User: The target is a YceI family protein from an Acidobacteriota bacterium.

Target sequence: MTNNPENLGIRYRIDASRSSFTAQAFAEGMLSFMGHNPTFAVGRYGGEIQLDSDNREVDSMLLIAQADKLSLLDKVSAKDAAEIENTMREEVLEISRHPEIVFVSRDVSMRQIADNRYAIKINGSLSLHGETRGRTIEAEAEISGKTIRAQGEFKLKQSDFNIKKVKALGGTLKVKDEVEISFDITAEI

Starting binder: MEDEDEDEDEELEELEEEYRELIEEFREALEEYEEGDSNNPEDPKKFKELQKRFQELFDRMERQ

Here is the predicted structure of the unmutated complex.
């Protein structure tokens, strides 16, 4: 039997230039920003996804993002964007104390739903703002040749991570507790 | 549950220090991976070890 005790599987590196992570907050109030939910892109992150040698199971998944590299995607003035981003960095995430956001998988299941396409359920831990919480994340992935592309979304509550409600733009922008994280991740050998 | 003492505060400080050390190891591993030494079997085991160490650390932090 081909028994290799050092079967390390196939390693896929996340390609941030072909990937996206966004966080969307849900605005409250009746202000000029009303009707728009502020959306932030994560600008710097990296990580690794390792599958077993048969591409049938995820052996490990580890991702790190830089908290200070969130940028506002919404079209507002440069002054307002800078103020919102500074509030996010200094008051919401407190990046001087908590510079990284980390996700670590505990176990991952995959179910084939079509040729090269899989439904994926990821049980893992998310470290954000100095707090660590378990999360189950669902994704659809396409695994073809040297590439994984995984897409999905999940919600989290800022209060679960000890993030206090803050206001921006002199108190004219407030957001709800729940935010939605969306991802479209490409990783390659 | 609300029972706090100085030994628990010291443990939390040690956990935060261990977290920072793991972050540095993870960043270093990512840099070595990008430099392309794919023939080094320690690199693949390094990420798996980091994953397990992060998970164990996070489990301990959640118990605080």
């Amino acid at each position: 039997m081909t028994n290799n005790p050092e079967n390390l599987g196939i390693r896929y590196r996340i390609d941030a230039s072909r990937s996206s992570f966004t966080a969307q907050a849900f605005a409250e109030g009746m202000l000029s920003f009303m009707g728009h939910n502020p959306t932030f892109a994560v600008g710097r992150y990296g990580g690794e996804i390792q599958l077993d040698s048969d591409n049938r199971e995820v052996d490990s998944m580890l991702l790190i993002a830089q908290a200070d590299k969130l940028s506002l995607l919404d079209k507002v003035s440069a002054k307002d964007a800078a103020e919102i981003e500074n509030t996010m960095r200094e008051e919401v995430l407190e990046i001087s104390r908590h510079p990284e956001i980390v996700f670590v998988s505990r176990d991952v299941s995959m179910r084939q739903i079509a040729d090269n396409r899989y439904a994926i359920k990821i049980n893992g831990s998310l470290s954000l703002h100095g707090e660590t919480r378990g999360r189950t994340i669902e994704a659809e992935a396409e695994i073809s040749g040297k590439t994984i592309r995984a897409q999905g979304e999940f919600k989290l509550k800022q209060s679960d991570f000890n993030i206090k409600k803050v206001k921006a733009l002199g108190g004219t922008l407030k957001v709800k507790d729940e935010v939605e994280i969306s991802f479209d991740i490409t990783a390659e050998i | 549950m609300e029972d706090e003492d100085e030994d628990e505060d010291e443990e939390l400080e040690e956990l935060e220090e261990e977290y920072r050390e793991l972050i540095e190891e993870f960043r270093e591993a990512l840099e070595e991976y990008e430099e392309g030494d794919s023939n080094n079997p320690e690199d693949p085991k390094k990420f798996k070890e980091l994953q397990k160490r992060f998970q164990e650390l996070f489990d301990r932090m959640e118990r605080q």

Advisor: All structures and binding changes here are computed predictions, not experimental observations.

User: What does E62V do in the first trial?

Advisor: The variant is predicted to bind worse. Glu62, on the binder's second helix, packs against target Thr132. With valine there is no reliable pose, so I can only infer that a short, nonpolar side chain suits this polar spot poorly.

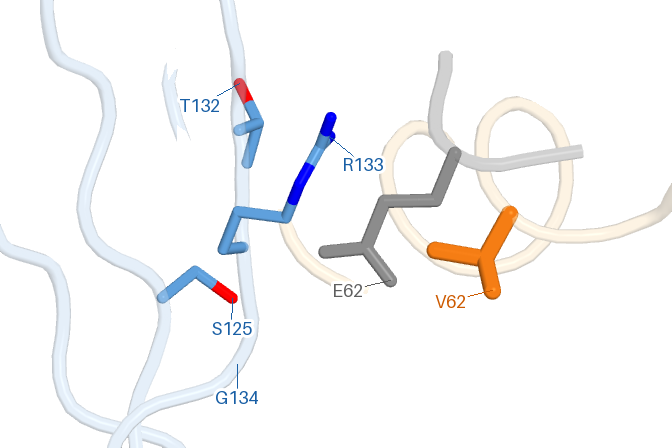
E62V near target Thr132 and Arg133, with the old side chain gray, the new one orange and target residues blue. Dashes in these pictures mark polar contacts in a single prediction; only those that persist from model to model count as bonds in the text.

User: What about L50A?

Advisor: Predicted binding stays about the same. Leu50, on the second helix, only grazes target Leu62, and alanine makes no consistent contact, so the leucine probably adds little to the interface. The starting sequence remains the working design.

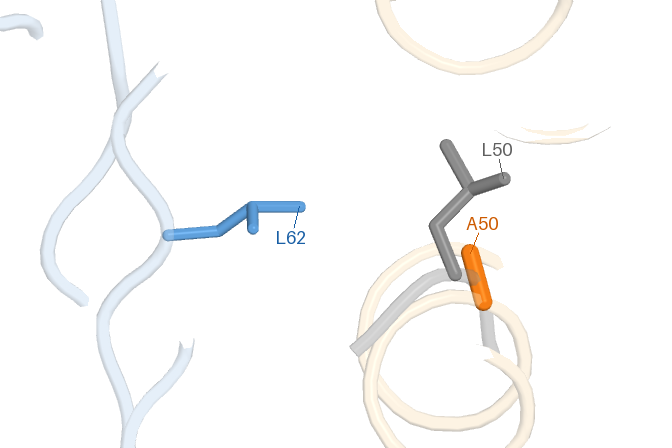
L50A beside target Leu62.

User: And F54I?

Advisor: This is predicted to bind better and becomes the working design. Phe54, on the second helix, lies against target Leu62, Val102 and Val104. Isoleucine keeps Leu62 and Val104, while binder Ile23 picks up Val102 and binder Glu62 gains a salt bridge to target Arg106. The smaller hydrophobic side chain may let both helices settle more comfortably.

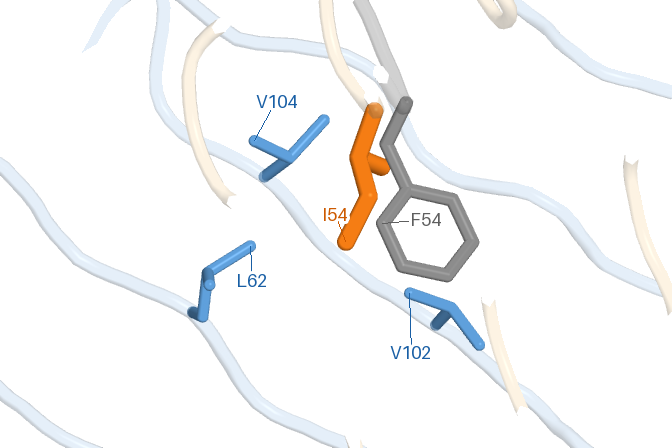
F54I with target Leu62, Val102 and Val104.

User: How does K48E/L50Q/M61D fare?

Advisor: It is predicted to bind far worse, with no dependable pose. On the second helix, Lys48 forms a salt bridge with target Asp59 and a hydrogen bond to the target's Asn7 backbone, Met61 packs on target Thr132, and Leu50 has no lasting contact. Glutamate could be repelled by Asp59, but the trial cannot separate the substitutions.

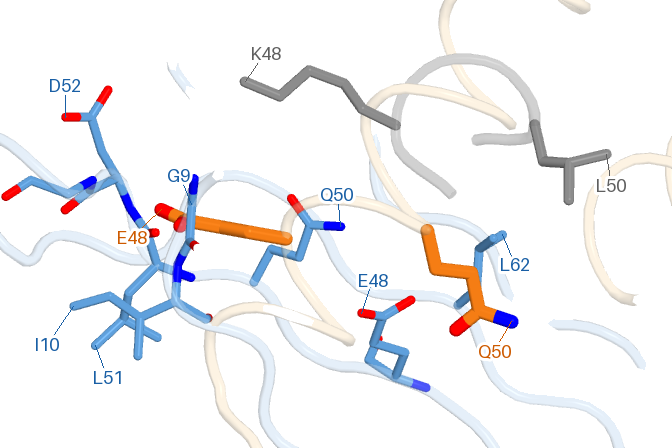
K48E and L50Q, laid onto the earlier design's pose, near target Glu48, Gln50 and Leu62.

User: What happens with Y19F?

Advisor: The prediction is worse binding. Tyr19, on the first helix, brushes target Glu100, Val102 and Ser127. Phenylalanine packs on Val102, but the binder loses a backbone hydrogen bond from Tyr33 to target Arg13. The tyrosine hydroxyl may suit the polar neighbors, although it makes no steady hydrogen bond in the working design.

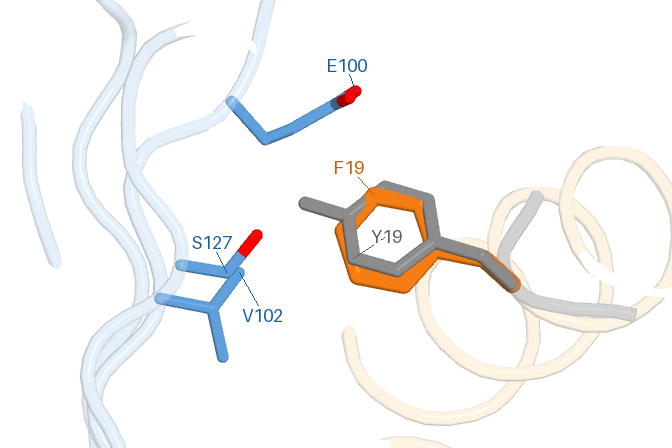
Y19F near target Glu100, Val102 and Ser127.

User: And F26M?

Advisor: Methionine is predicted to bind worse. Like Phe26, it reaches from the first helix to target Leu62 and Ile64. Elsewhere, amid other shifts, binder Ile54 loses Leu62 and binder Gln51 loses its hydrogen bond to the target's Ser105 backbone. A rigid ring may organize this hydrophobic cluster better than a flexible chain.

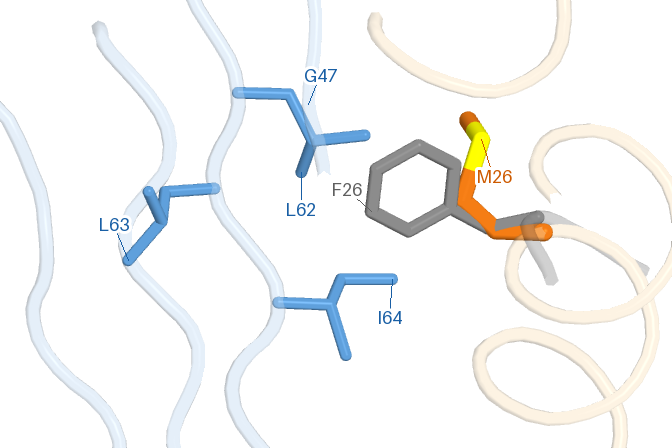
F26M with target Leu62, Leu63 and Ile64.

User: What does L30F do?

Advisor: It is predicted to bind far worse. Leu30, on the first helix, rests on target Gly46 and Gly47, while the phenylalanine variant has no convincing placement. Glycines let a binder come close to the target's backbone, and a bulky ring plausibly prevents that approach.

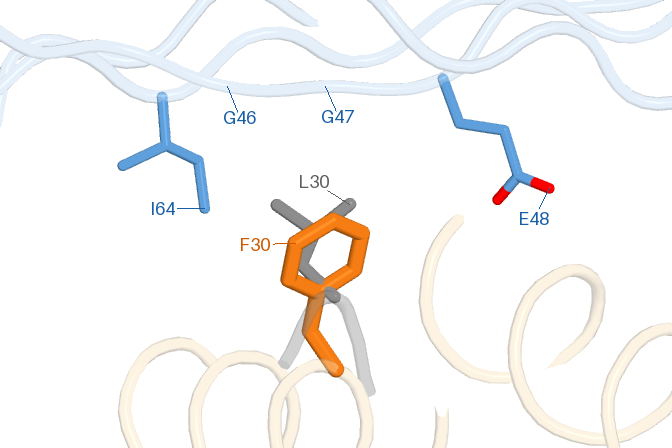
L30F beside target Gly46, Gly47 and Ile64.

User: How about Y19L?

Advisor: Far worse binding is predicted, and the pose is uncertain. Tyr19's light contacts with target Glu100, Val102 and Ser127 do not explain so large a loss. Since phenylalanine costs less than leucine, both ring and hydroxyl may matter, perhaps partly for the binder's own structure.

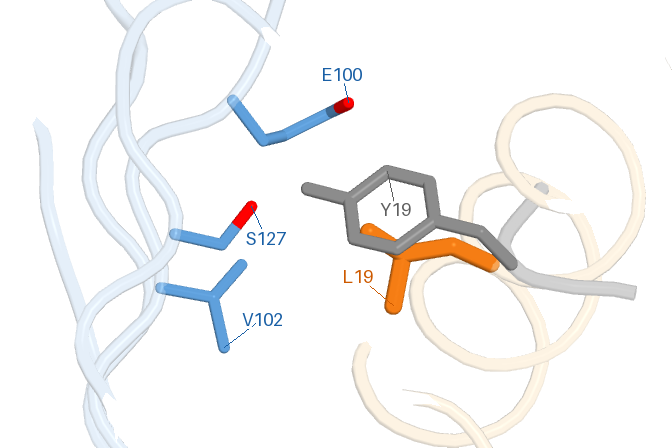
Y19L near target Glu100, Val102 and Ser127.

User: What comes of Q51I?

Advisor: Predicted binding is essentially unchanged, so the working design stays. Gln51, on the second helix, touches target Ser60, Leu62 and Val104 and hydrogen-bonds to the Ser105 backbone. Isoleucine keeps only Leu62. Perhaps its hydrophobic packing offsets the lost contacts, or that hydrogen bond is worth little.

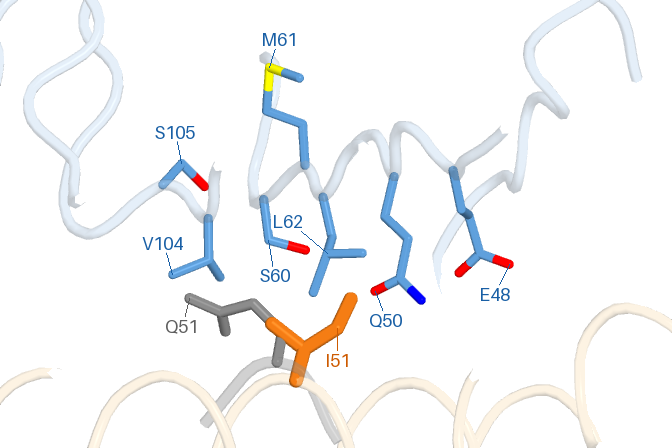
Q51I among target Ser60, Leu62, Val104 and Ser105.

User: And F26W/Y33D/F58T?

Advisor: This combination is predicted to bind far worse and yields no trustworthy pose. Binder Phe26 packs on target Leu62 and Ile64, and the binder's loop residue Tyr33 contacts target Arg11, Arg13 and Glu48. Phe58, on the second helix, covers target Val102, Val104, Ser125, Ser127 and Thr132. Tryptophan could crowd its site and threonine could leave a gap, but no substitution can be singled out.

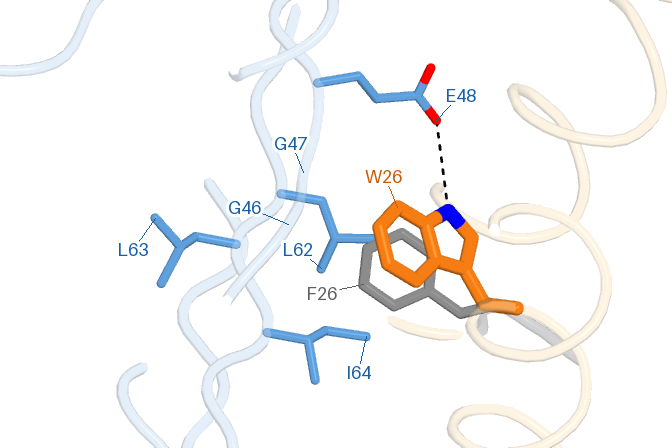
F26W, one of this trial's substitutions, near target Leu62, Leu63 and Ile64.

User: What does Y33D do alone?

Advisor: It is predicted to bind far better and is carried into the working design. Tyr33 packs on target Arg11, Arg13 and Glu48, with hydrogen bonds to both arginines' residues. Aspartate forms salt bridges with the two arginines, so matching their positive charge is the likely benefit. Binder Tyr19 also gains a hydrogen bond to target Ser127, and binder Lys45 a salt bridge to target Glu6. The previous trial's loss therefore probably involves F26W, F58T or both.

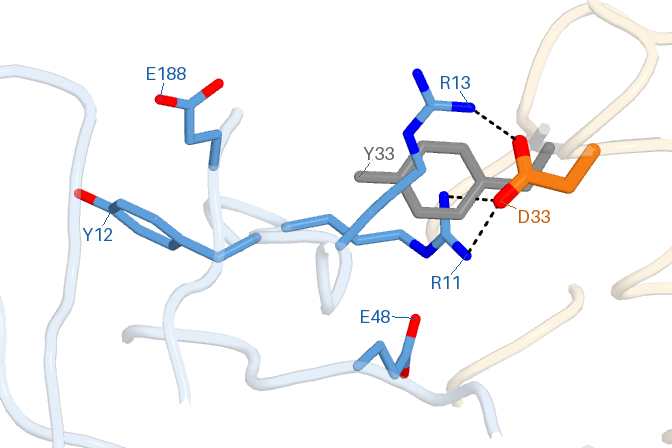
Y33D with target Arg11, Arg13 and Glu48.

User: What about N40E?

Advisor: The variant is predicted to bind worse. Neither asparagine nor glutamate at this loop position holds a target contact, so the effect appears indirect. Binder Asp33 now sits near the like charge of target Glu48, and binder Lys45 loses its salt bridge to target Glu6, which suggests a shifted loop.

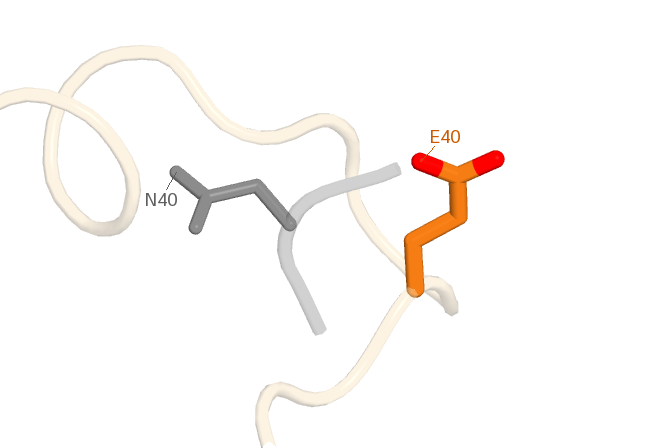
N40E, with the old binder laid onto the new pose and no target residue close enough to draw.

User: How does R27Y fare?

Advisor: Worse binding is predicted here. Arg27, on the first helix, skims target Ile64, Gln66 and Glu100. Tyrosine hydrogen-bonds to Gln66 and packs on Glu100, but binder Tyr19 switches its hydrogen bond from target Ser127 to Glu100, and binder Ile23 loses target Val102. Those shifts, or the lost positive charge near Glu100, may outweigh the new contacts.

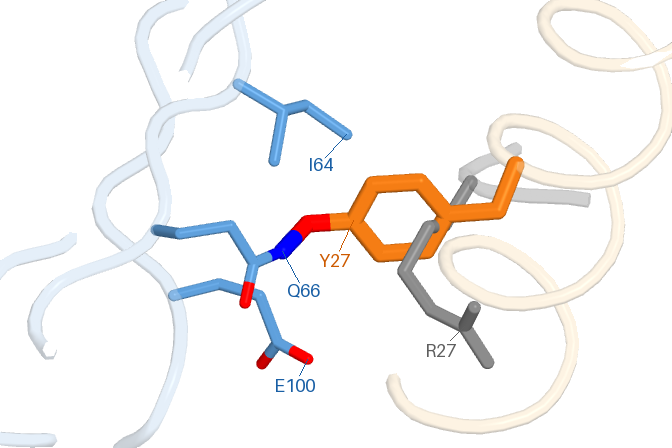
R27Y with target Ile64, Gln66 and Glu100.

User: And L30V/P44Q/Q51Y?

Advisor: Together they are predicted to bind better, giving a new working design. Leu30 touches target Gly47, whereas valine packs on Gly46 and Ile64. On the second helix, Pro44 has a backbone hydrogen bond to target Gln50, while glutamine instead packs on target Leu8 and Arg11 and hydrogen-bonds to the Gly9 backbone. Tyr51 keeps Gln51's contacts with target Ser60, Leu62, Val104 and the Ser105 backbone, and adds packing on Ser105. The smaller valine and broader tyrosine may each fit better, but their contributions and glutamine's cannot be separated.

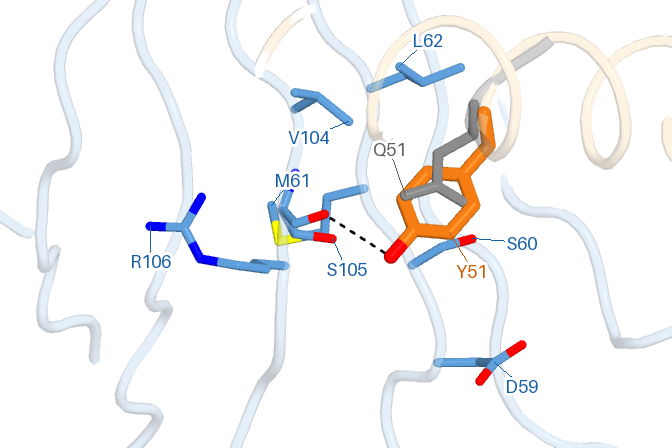
Q51Y, one of this trial's substitutions, among target Ser60, Leu62, Val104 and Ser105.

User: What happens with S38L?

Advisor: Leucine is predicted to bind far worse, so it is not kept. Ser38, in the binder's loop, packs on target Arg13 and Ile189 and hydrogen-bonds to Arg11 through both backbone and side chain. Leucine adds packing on target Arg11 and Tyr12 but loses the side-chain bond. Binder Asp33 also ends up near target Glu48, and binder Tyr19 loses target Ser127. A small hydroxyl-bearing residue may position the loop in a way leucine cannot.

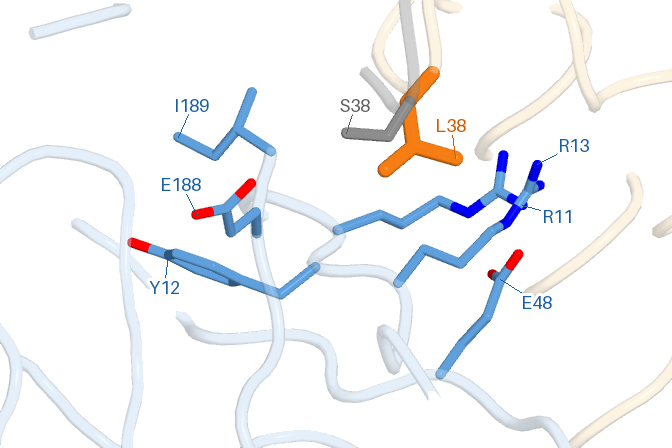
S38L near target Arg11, Tyr12, Arg13 and Ile189.

User: Which design is best overall?

Advisor: The one carrying L30V/Y33D/P44Q/Q51Y/F54I, which is predicted to bind far better than the start and has a confidently modelled interface.

Final binder: MEDEDEDEDEELEELEEEYRELIEEFREAVEEDEEGDSNNPEDQKKFKELYKRIQELFDRMERQ

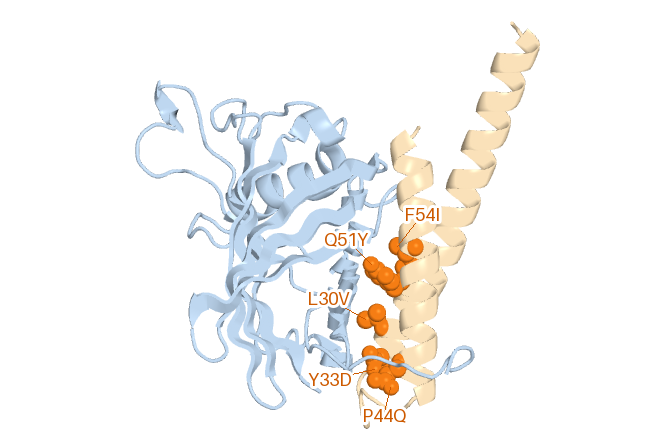
The final complex, with the target pale blue, the binder pale orange and side chains that differ from the start as orange spheres.

User: What does this target want from a binder?

Advisor: The predictions favor hydrophobic side chains over the target's strand residues Leu62, Ile64, Val102 and Val104. The binder supplies Ile23, Phe26, Tyr51, Ile54 and Phe58. Size matters: isoleucine beats phenylalanine at 54, while phenylalanine beats methionine at 26. Binder position 30, over the target's glycines, favors a compact aliphatic residue. Val30, Gln44 and Tyr51 are supported only as a set.

Around that patch, the predictions favor complementary charges and hydrogen bonds. The clearest case is binder Asp33 against target Arg11 and Arg13, with Ser38 bonding to the target backbone nearby. The best design also keeps Tyr19 at target Ser127, Arg27 at target Glu100, Lys48 at target Asp59 and Glu62 at target Arg106.

They argue against a ring at binder position 30, leucine at 38, glutamate at 40, valine at 62, and phenylalanine or leucine at 19. Extra contacts alone are no guide, since R27Y and S38L both add some and are predicted to bind worse.